The binding site on ribosome-binding factor A, from an unclassified cyanobacterium, mixes nonpolar side chains with exposed backbone and charged residues. A binder must cover the greasy surface without leaving polar groups buried and unpaired. All structures and binding effects described here are computed, not measured.

Target sequence: MANSRRIEKVSSLIKREVSQMLINEIKDDRVGAGMVSITHVEVSGDLQHAKVFVSIYGTSEAKKETMEGLKACTSFVRRSLGQKINLRHTPEIRFMEDSSLEKGDQLIQLINRITPLEEEEVGAEE

Starting binder: DDEEKEIIRDFLIQFKYWLKRRHRRRLRREYRKNGGKISKEVYNKLEREHKKQQAEVREELDEL

Predicted structure:
Amino acid sequence: MANSRRIEKVSSLIKREVSQMLINEIKDDRVGAGMVSITHVEVSGDLQHAKVFVSIYGTSEAKKETMEGLKACTSFVRRSLGQKINLRHTPEIRFMEDSSLEKGDQLIQLINRITPLEEEEVGAEE
Amino acid sequence: DDEEKEIIRDFLIQFKYWLKRRHRRRLRREYRKNGGKISKEVYNKLEREHKKQQAEVREELDEL
């Protein structure tokens, strides 16, 4: 079992690398339905599993589509991570939606100012 | 404080990229709606909105 310092270091490394993949490598169009931000990563004590928690800005439909796209990309993300991180065994990746929004209030207001939600949502104006 | 700025910077970079994906998705949606064509007026409107939004995100990044 890895100690807590190593777990924290691996978690930070995964967060950084997967964030970069969201920018540069993940091409699944569904992932673009909502705006994805990684809030934190939880790595198991044996380093075999990593939960990647994401916050998604968008309608309920956009969030659902985004999660479907992320789920479809887990094998690609794990493979790419294995090439970038020098670990004996690359953790199995699982994306989880994070419902806690404390840091998101300020950032959500920024997104709303630049891209108001009603412009993105079918039927928002009804 | 330096940690907060890094978090905000990472968010803005993700947002900038998401805006590019959003623009592509909006154009594709219009293209499908109109039988493989998009009107010049709609195209120009979407391009103008995208450029404005990218500029606003860039300004936020510069102020960090």

The 64-residue binder meets the target mainly through its first helix, with support from its second. Each variant is made from the reference, the best design so far, and compared with it.

## Variant 1: Q14H, R25T

Q14H with R25T probably leaves the binder holding the target less tightly. In the reference, binder Gln14 hydrogen-bonds to the backbone of target Ser19, and Arg25 forms salt bridges with target Asp29 and Glu65. Short, neutral threonine cannot replace those bridges, but the variant has no reliable pose, so the cause is unresolved.

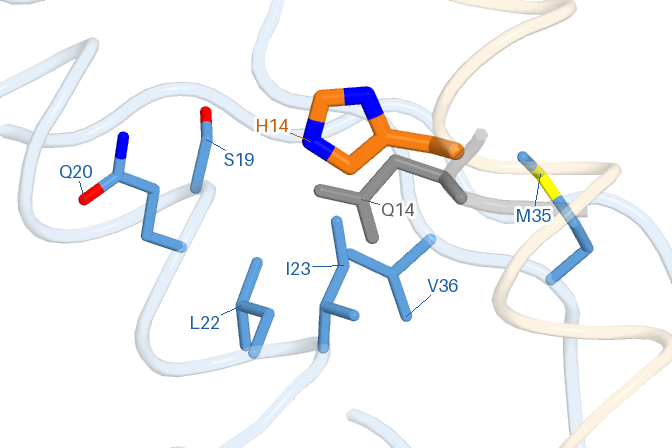
Q14H near target Ser19, Leu22 and Ile23, with the old side chain gray, the new one orange and target residues blue. In every panel, a dashed line is a polar contact in that particular model; some don't hold up in repeat predictions, and the text doesn't count them.

## Variant 2: Q14L, R58Q

Computationally, the binder carrying Q14L and R58Q binds more favorably than the reference. Binder Leu14 gives up the backbone hydrogen bond but rests against target Leu22, Ile23 and Ser37, suggesting that this spot suits a nonpolar group. Position 58 makes no consistent contact, while binder Glu4 gains a salt bridge to target Lys103. Both edits are kept.

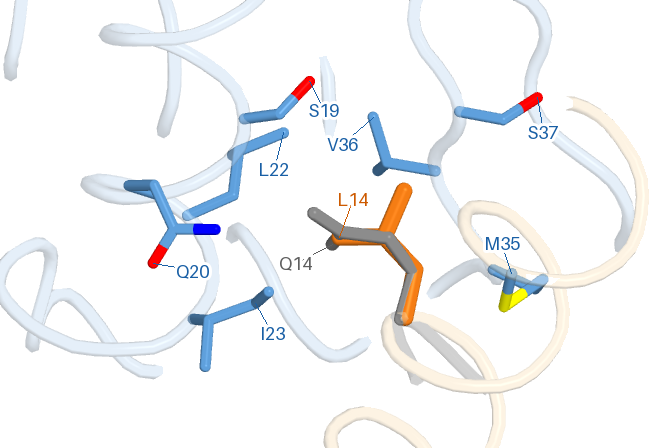
Q14L beside target Leu22, Ile23 and Ser37.

## Variant 3: L19V, R25L

With L19V and R25L built in, the target is predicted to find a much looser partner. Binder Leu19 only grazes target Thr115, whereas Arg25 pairs with target Asp29 and Glu65. Losing that charge is a plausible cause, although no dependable pose emerges to support it.

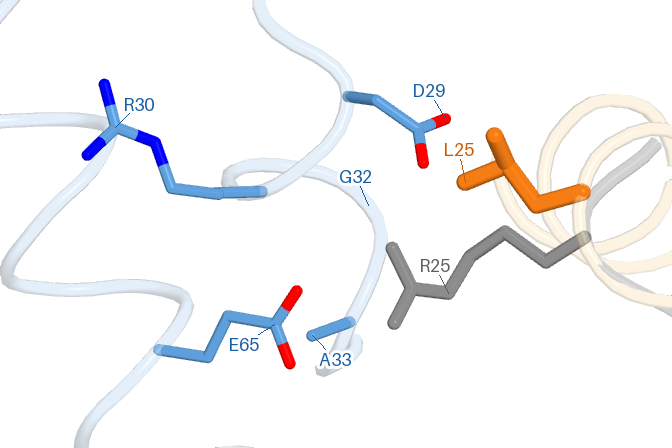
R25L, overlaid on the earlier design's pose, near target Asp29 and Glu65.

## Variant 4: I7F, I13L, F15L

With I7F, I13L and F15L, binding is expected to fall far below the reference. Binder Leu15 keeps target Met35 and Ile111 but loses Ile114 and Thr115, and Leu13 largely withdraws from target Ile23. Binder Phe7 gains target Lys103 and Leu107, which apparently does not compensate.

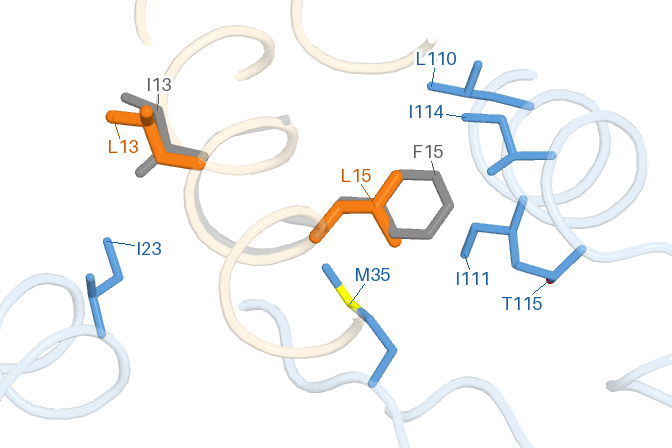
F15L and I13L with target Ile23, Met35, Ile111 and Ile114.

## Variant 5: R28E, K33L

R28E with K33L probably weakens binding. Binder Arg28 forms a salt bridge with target Asp29; glutamate loses it and may be repelled by that acid. Position 33 has no stable contact either way, and binder Glu4 also loses target Lys103.

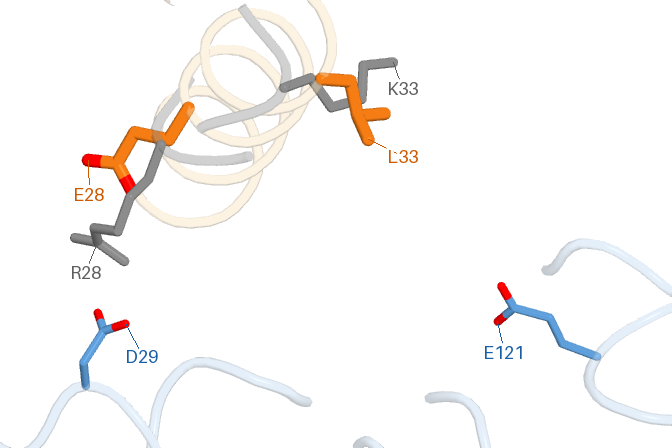
R28E and K33L with target Asp29 and Glu121.

## Variant 6: F15L, W18Y, E59K

In the calculations, F15L, W18Y and E59K together bind far less favorably than the reference. Binder Leu15 again misses target Ile114 and Thr115. Binder Tyr18 stays on target Gly34 and Met35 but lacks tryptophan's hydrogen bonds to the Gly32 and Gly34 backbone. Position 59 stays off the interface. Two neighboring side chains shrink at once, so their effects cannot be separated.

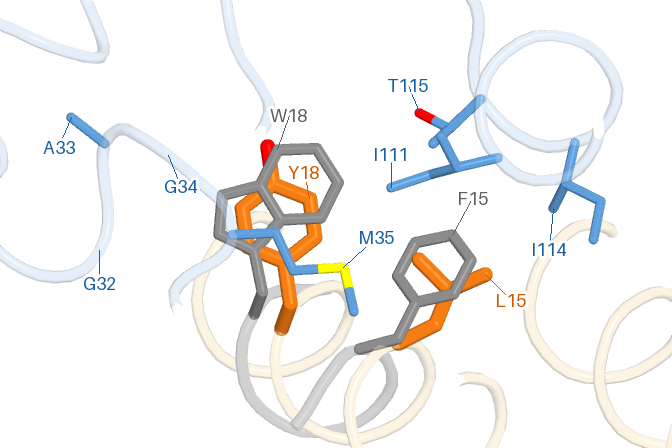
W18Y and F15L with target Gly32, Gly34, Met35 and Ile114.

## Variant 7: I7F, F11D, I13L

If I7F, F11D and I13L are introduced, the target is predicted to find an essentially unchanged partner. Binder Asp11 trades phenylalanine's packing on target Met35 and Ile111 for a hydrogen bond to Ser37. Binder Phe7 reaches target Lys15, and Leu13 retains target Ile23. Gains and losses may cancel; the reference stands.

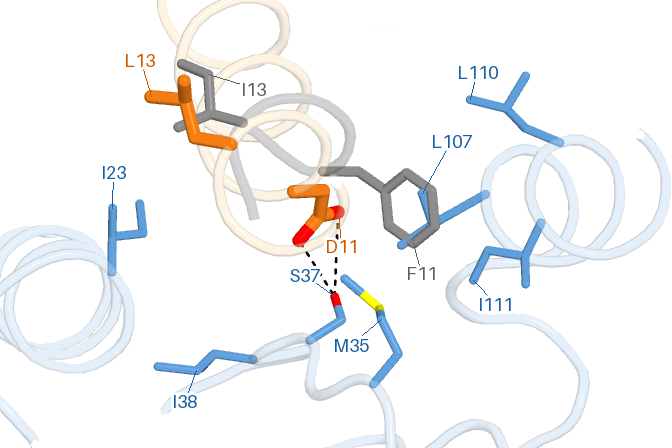
F11D and I13L with target Ile23, Ser37 and Leu107.

## Variant 8: W18F, R25G, R29Y

W18F, R25G and R29Y are expected to reduce binding sharply. Binder Phe18 still lies on target Gly34 and Met35 but has no hydrogen-bond donor on its ring. Binder Gly25 loses all of arginine's contacts, including target Asp29 and Glu65, and glycine may also loosen the helix. Binder position 29 has no lasting contact before or after.

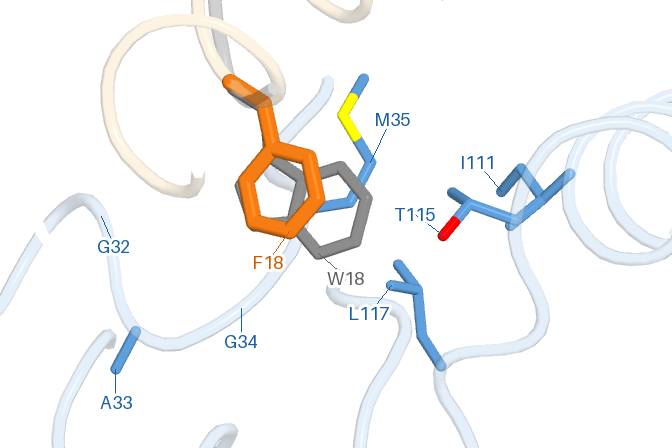
W18F near target Gly34, Met35 and Leu117.

## Variant 9: W18R, R25S, K52R

W18R, R25S and K52R probably leave the binder attached far less tightly. The edits remove the ring covering target Gly34 and Met35 and the charge facing target Asp29; binder position 52 has no regular contact in the reference. Either loss could matter, but the variant's pose is too uncertain to interpret.

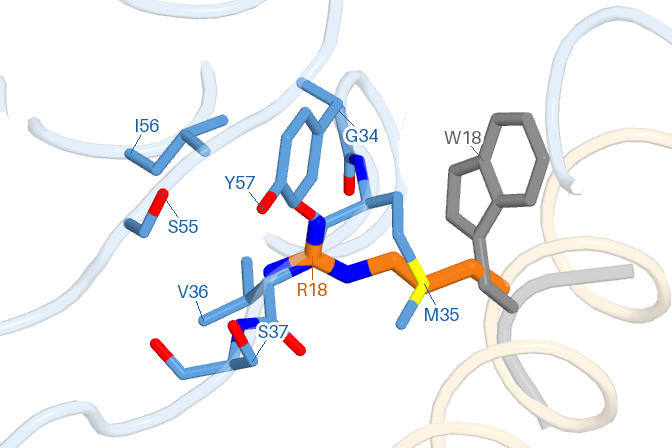
W18R, superimposed on the earlier design's pose, near target Gly34, Met35 and Tyr57.

## Variant 10: W18Y, R21Y, R22N

Computationally, the binder carrying W18Y, R21Y and R22N binds much less favorably. In the reference, binder Arg21 hydrogen-bonds to the backbone of target Ile26 and Asp28, and Arg22 leans on target Thr115. Tyrosine is unlikely to reproduce arginine's flexible reach into that loop, though without a trustworthy pose this remains conjecture.

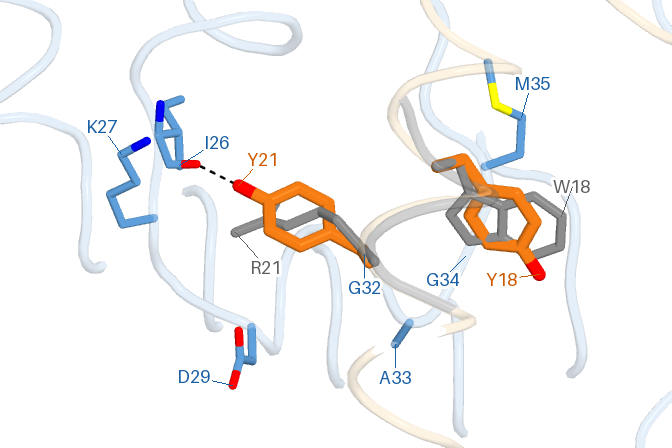
W18Y and R21Y near target Ile26, Gly32 and Gly34.

## Variant 11: D10L, Y17N, W18Y

Given D10L, Y17N and W18Y, the target is predicted to find a tighter partner. Binder Leu10 packs against target Ser19, where aspartate made no steady contact. Binder Asn17 gives up packing on target Leu22 but hydrogen-bonds to the Ile23 backbone. Binder Tyr18 again lacks tryptophan's hydrogen bonds, so these appear dispensable in this setting. All three edits carry forward.

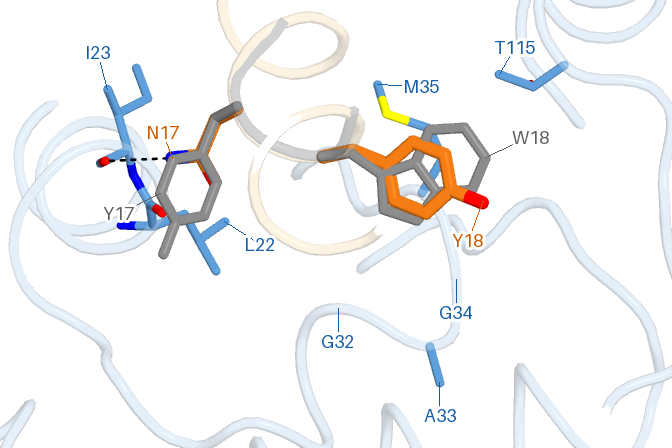
W18Y and Y17N with target Leu22, Ile23, Gly34 and Met35.

## Variant 12: F15L

With F15L alone, binding is expected to decrease. Binder Phe15 spans target Met35, Ile111 and Ile114, whereas leucine holds only Met35. This isolated edit suggests that the patch needs the ring's breadth, and that being hydrophobic is not enough.

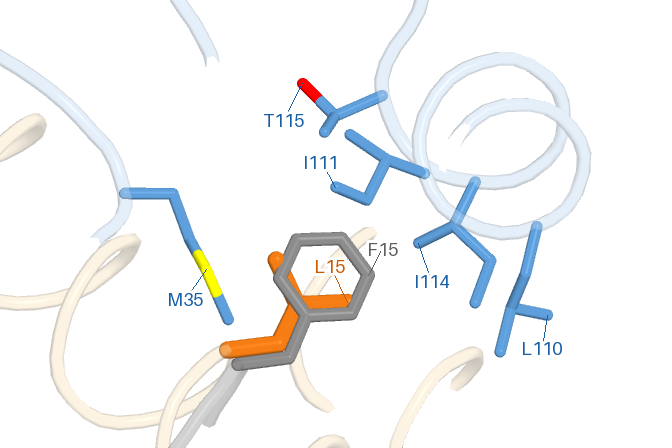
F15L among target Met35, Ile111 and Ile114.

## Variant 13: I7F, I8R, F15L

I7F, I8R and F15L probably weaken binding greatly. Binder Leu15 loses target Ile114, and binder Gln53 loses its hydrogen bond to that residue's backbone. Binder Phe7 settles on target Leu107, which Arg8 only brushes. The drop exceeds that of F15L alone, and the contacts do not clearly say why.

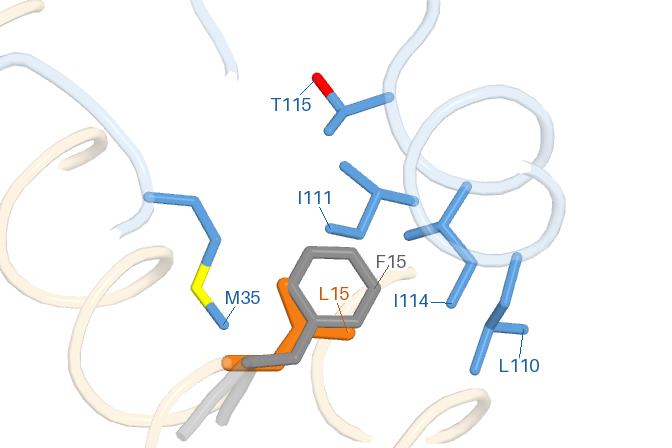
F15L with target Met35, Leu110, Ile111 and Ile114.

## Variant 14: F11D, I13L, L61I

The binder carrying F11D, I13L and L61I is computed to bind more favorably than the reference. Binder Asp11 again exchanges nonpolar packing for a hydrogen bond to target Ser37, while Leu13 keeps target Ile23 and Ile61 stays off the interface. Binder Leu10 additionally reaches target Arg16. The first two edits were part of a neutral set in variant 7, so context may matter. This variant becomes the reference.

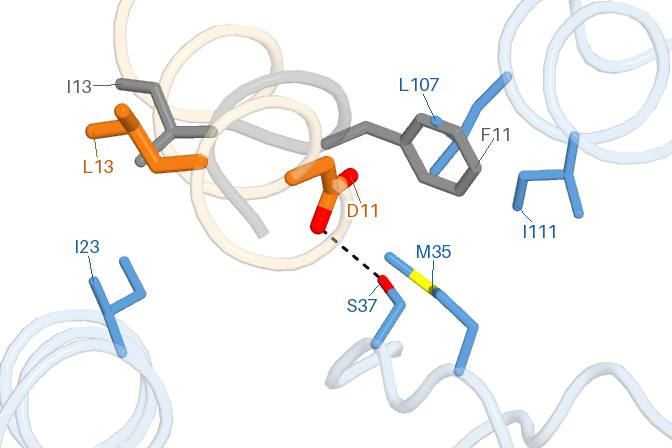
F11D and I13L near target Ile23, Met35 and Ser37.

## Variant 15: F15L, R25F, E56K

If F15L, R25F and E56K are added, the target is predicted to find a looser partner. Binder Leu15 loses target Ile111, and Phe25 loses target Ala33, arginine's only contact in this reference. On the binder's second helix, Lys56 replaces a salt bridge to target Arg113 with a like charge. Each could contribute.

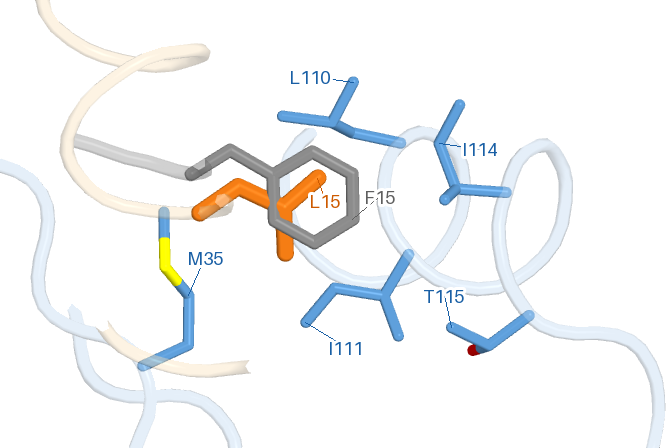
F15L facing target Leu110, Ile111 and Ile114.

## Variant 16: L10Q

With L10Q, binding is expected to drop below the reference. Binder Leu10 packs on target Arg16 and Ser19, while glutamine only skims these and their neighbors. Although the target residues are polar, their carbon portions seem better matched by leucine.

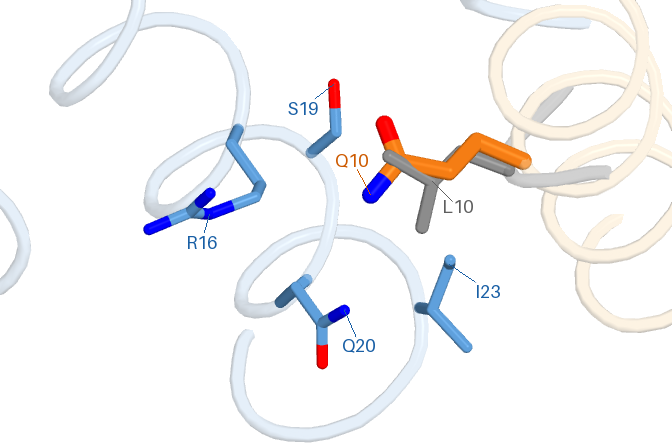
L10Q beside target Arg16, Ser19, Gln20 and Ile23.

## Variant 17: I7F

I7F probably leaves the binder holding the target more tightly. Binder Ile7 scarcely reaches target Lys15, whereas phenylalanine lies against both Lys15 and Arg16, whose long cationic side chains can suit an aromatic face. Earlier variants with Phe7 lacked the Arg16 contact and carried other edits that may have masked a benefit. The edit is kept.

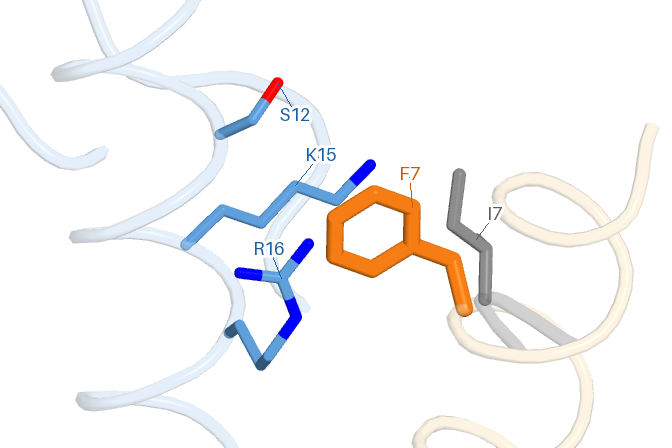
I7F with target Ser12, Lys15 and Arg16.

## The resulting design

Variant 17 is the best design overall, with a confidently modelled interface and far better predicted binding than the start. It carries I7F, D10L, F11D, I13L, Q14L, Y17N, W18Y, R58Q and L61I.

Final binder: DDEEKEFIRLDLLLFKNYLKRRHRRRLRREYRKNGGKISKEVYNKLEREHKKQQAEVQEEIDEL

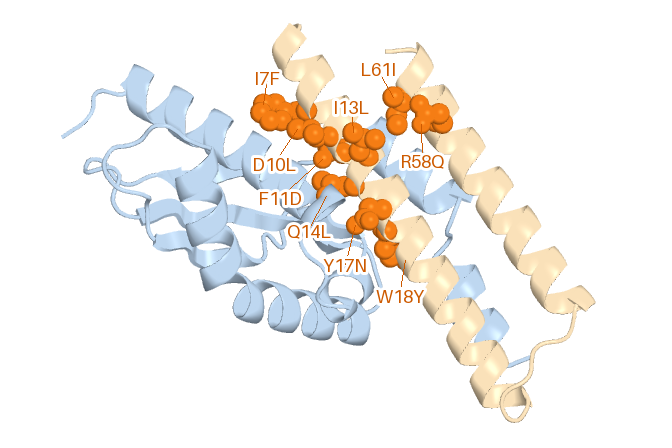
The final complex, with the target pale blue, the binder pale orange and side chains that differ from the start as orange spheres.

## What the target favors

The predictions favor a helix with phenylalanine at position 15, across target Met35, Leu110, Ile111 and Ile114, phenylalanine at 7, against target Lys15 and Arg16, and leucine at 10, against target Arg16 and Ser19. Single edits support these three choices.

Grouped edits give less certain support for leucine at binder position 14, on target Leu22 and Ile23, and an aromatic ring at 18, over target Gly34 and Met35. Small polar residues fit where they find partners: binder Asp11 with target Ser37 and Lys103, and binder Asn17 with the target backbone at Leu22 or Ile23.

The predictions also favor keeping binder Arg21, Arg25 and Arg28 along the target's acidic stretch around Asp29, and binder Glu56 opposite target Arg113. Every variant replacing Arg25 is predicted to bind more weakly, although that edit never occurs alone. The changes to avoid are leucine at binder position 15, glutamine at 10 and, more tentatively, removal or reversal of these complementary charges.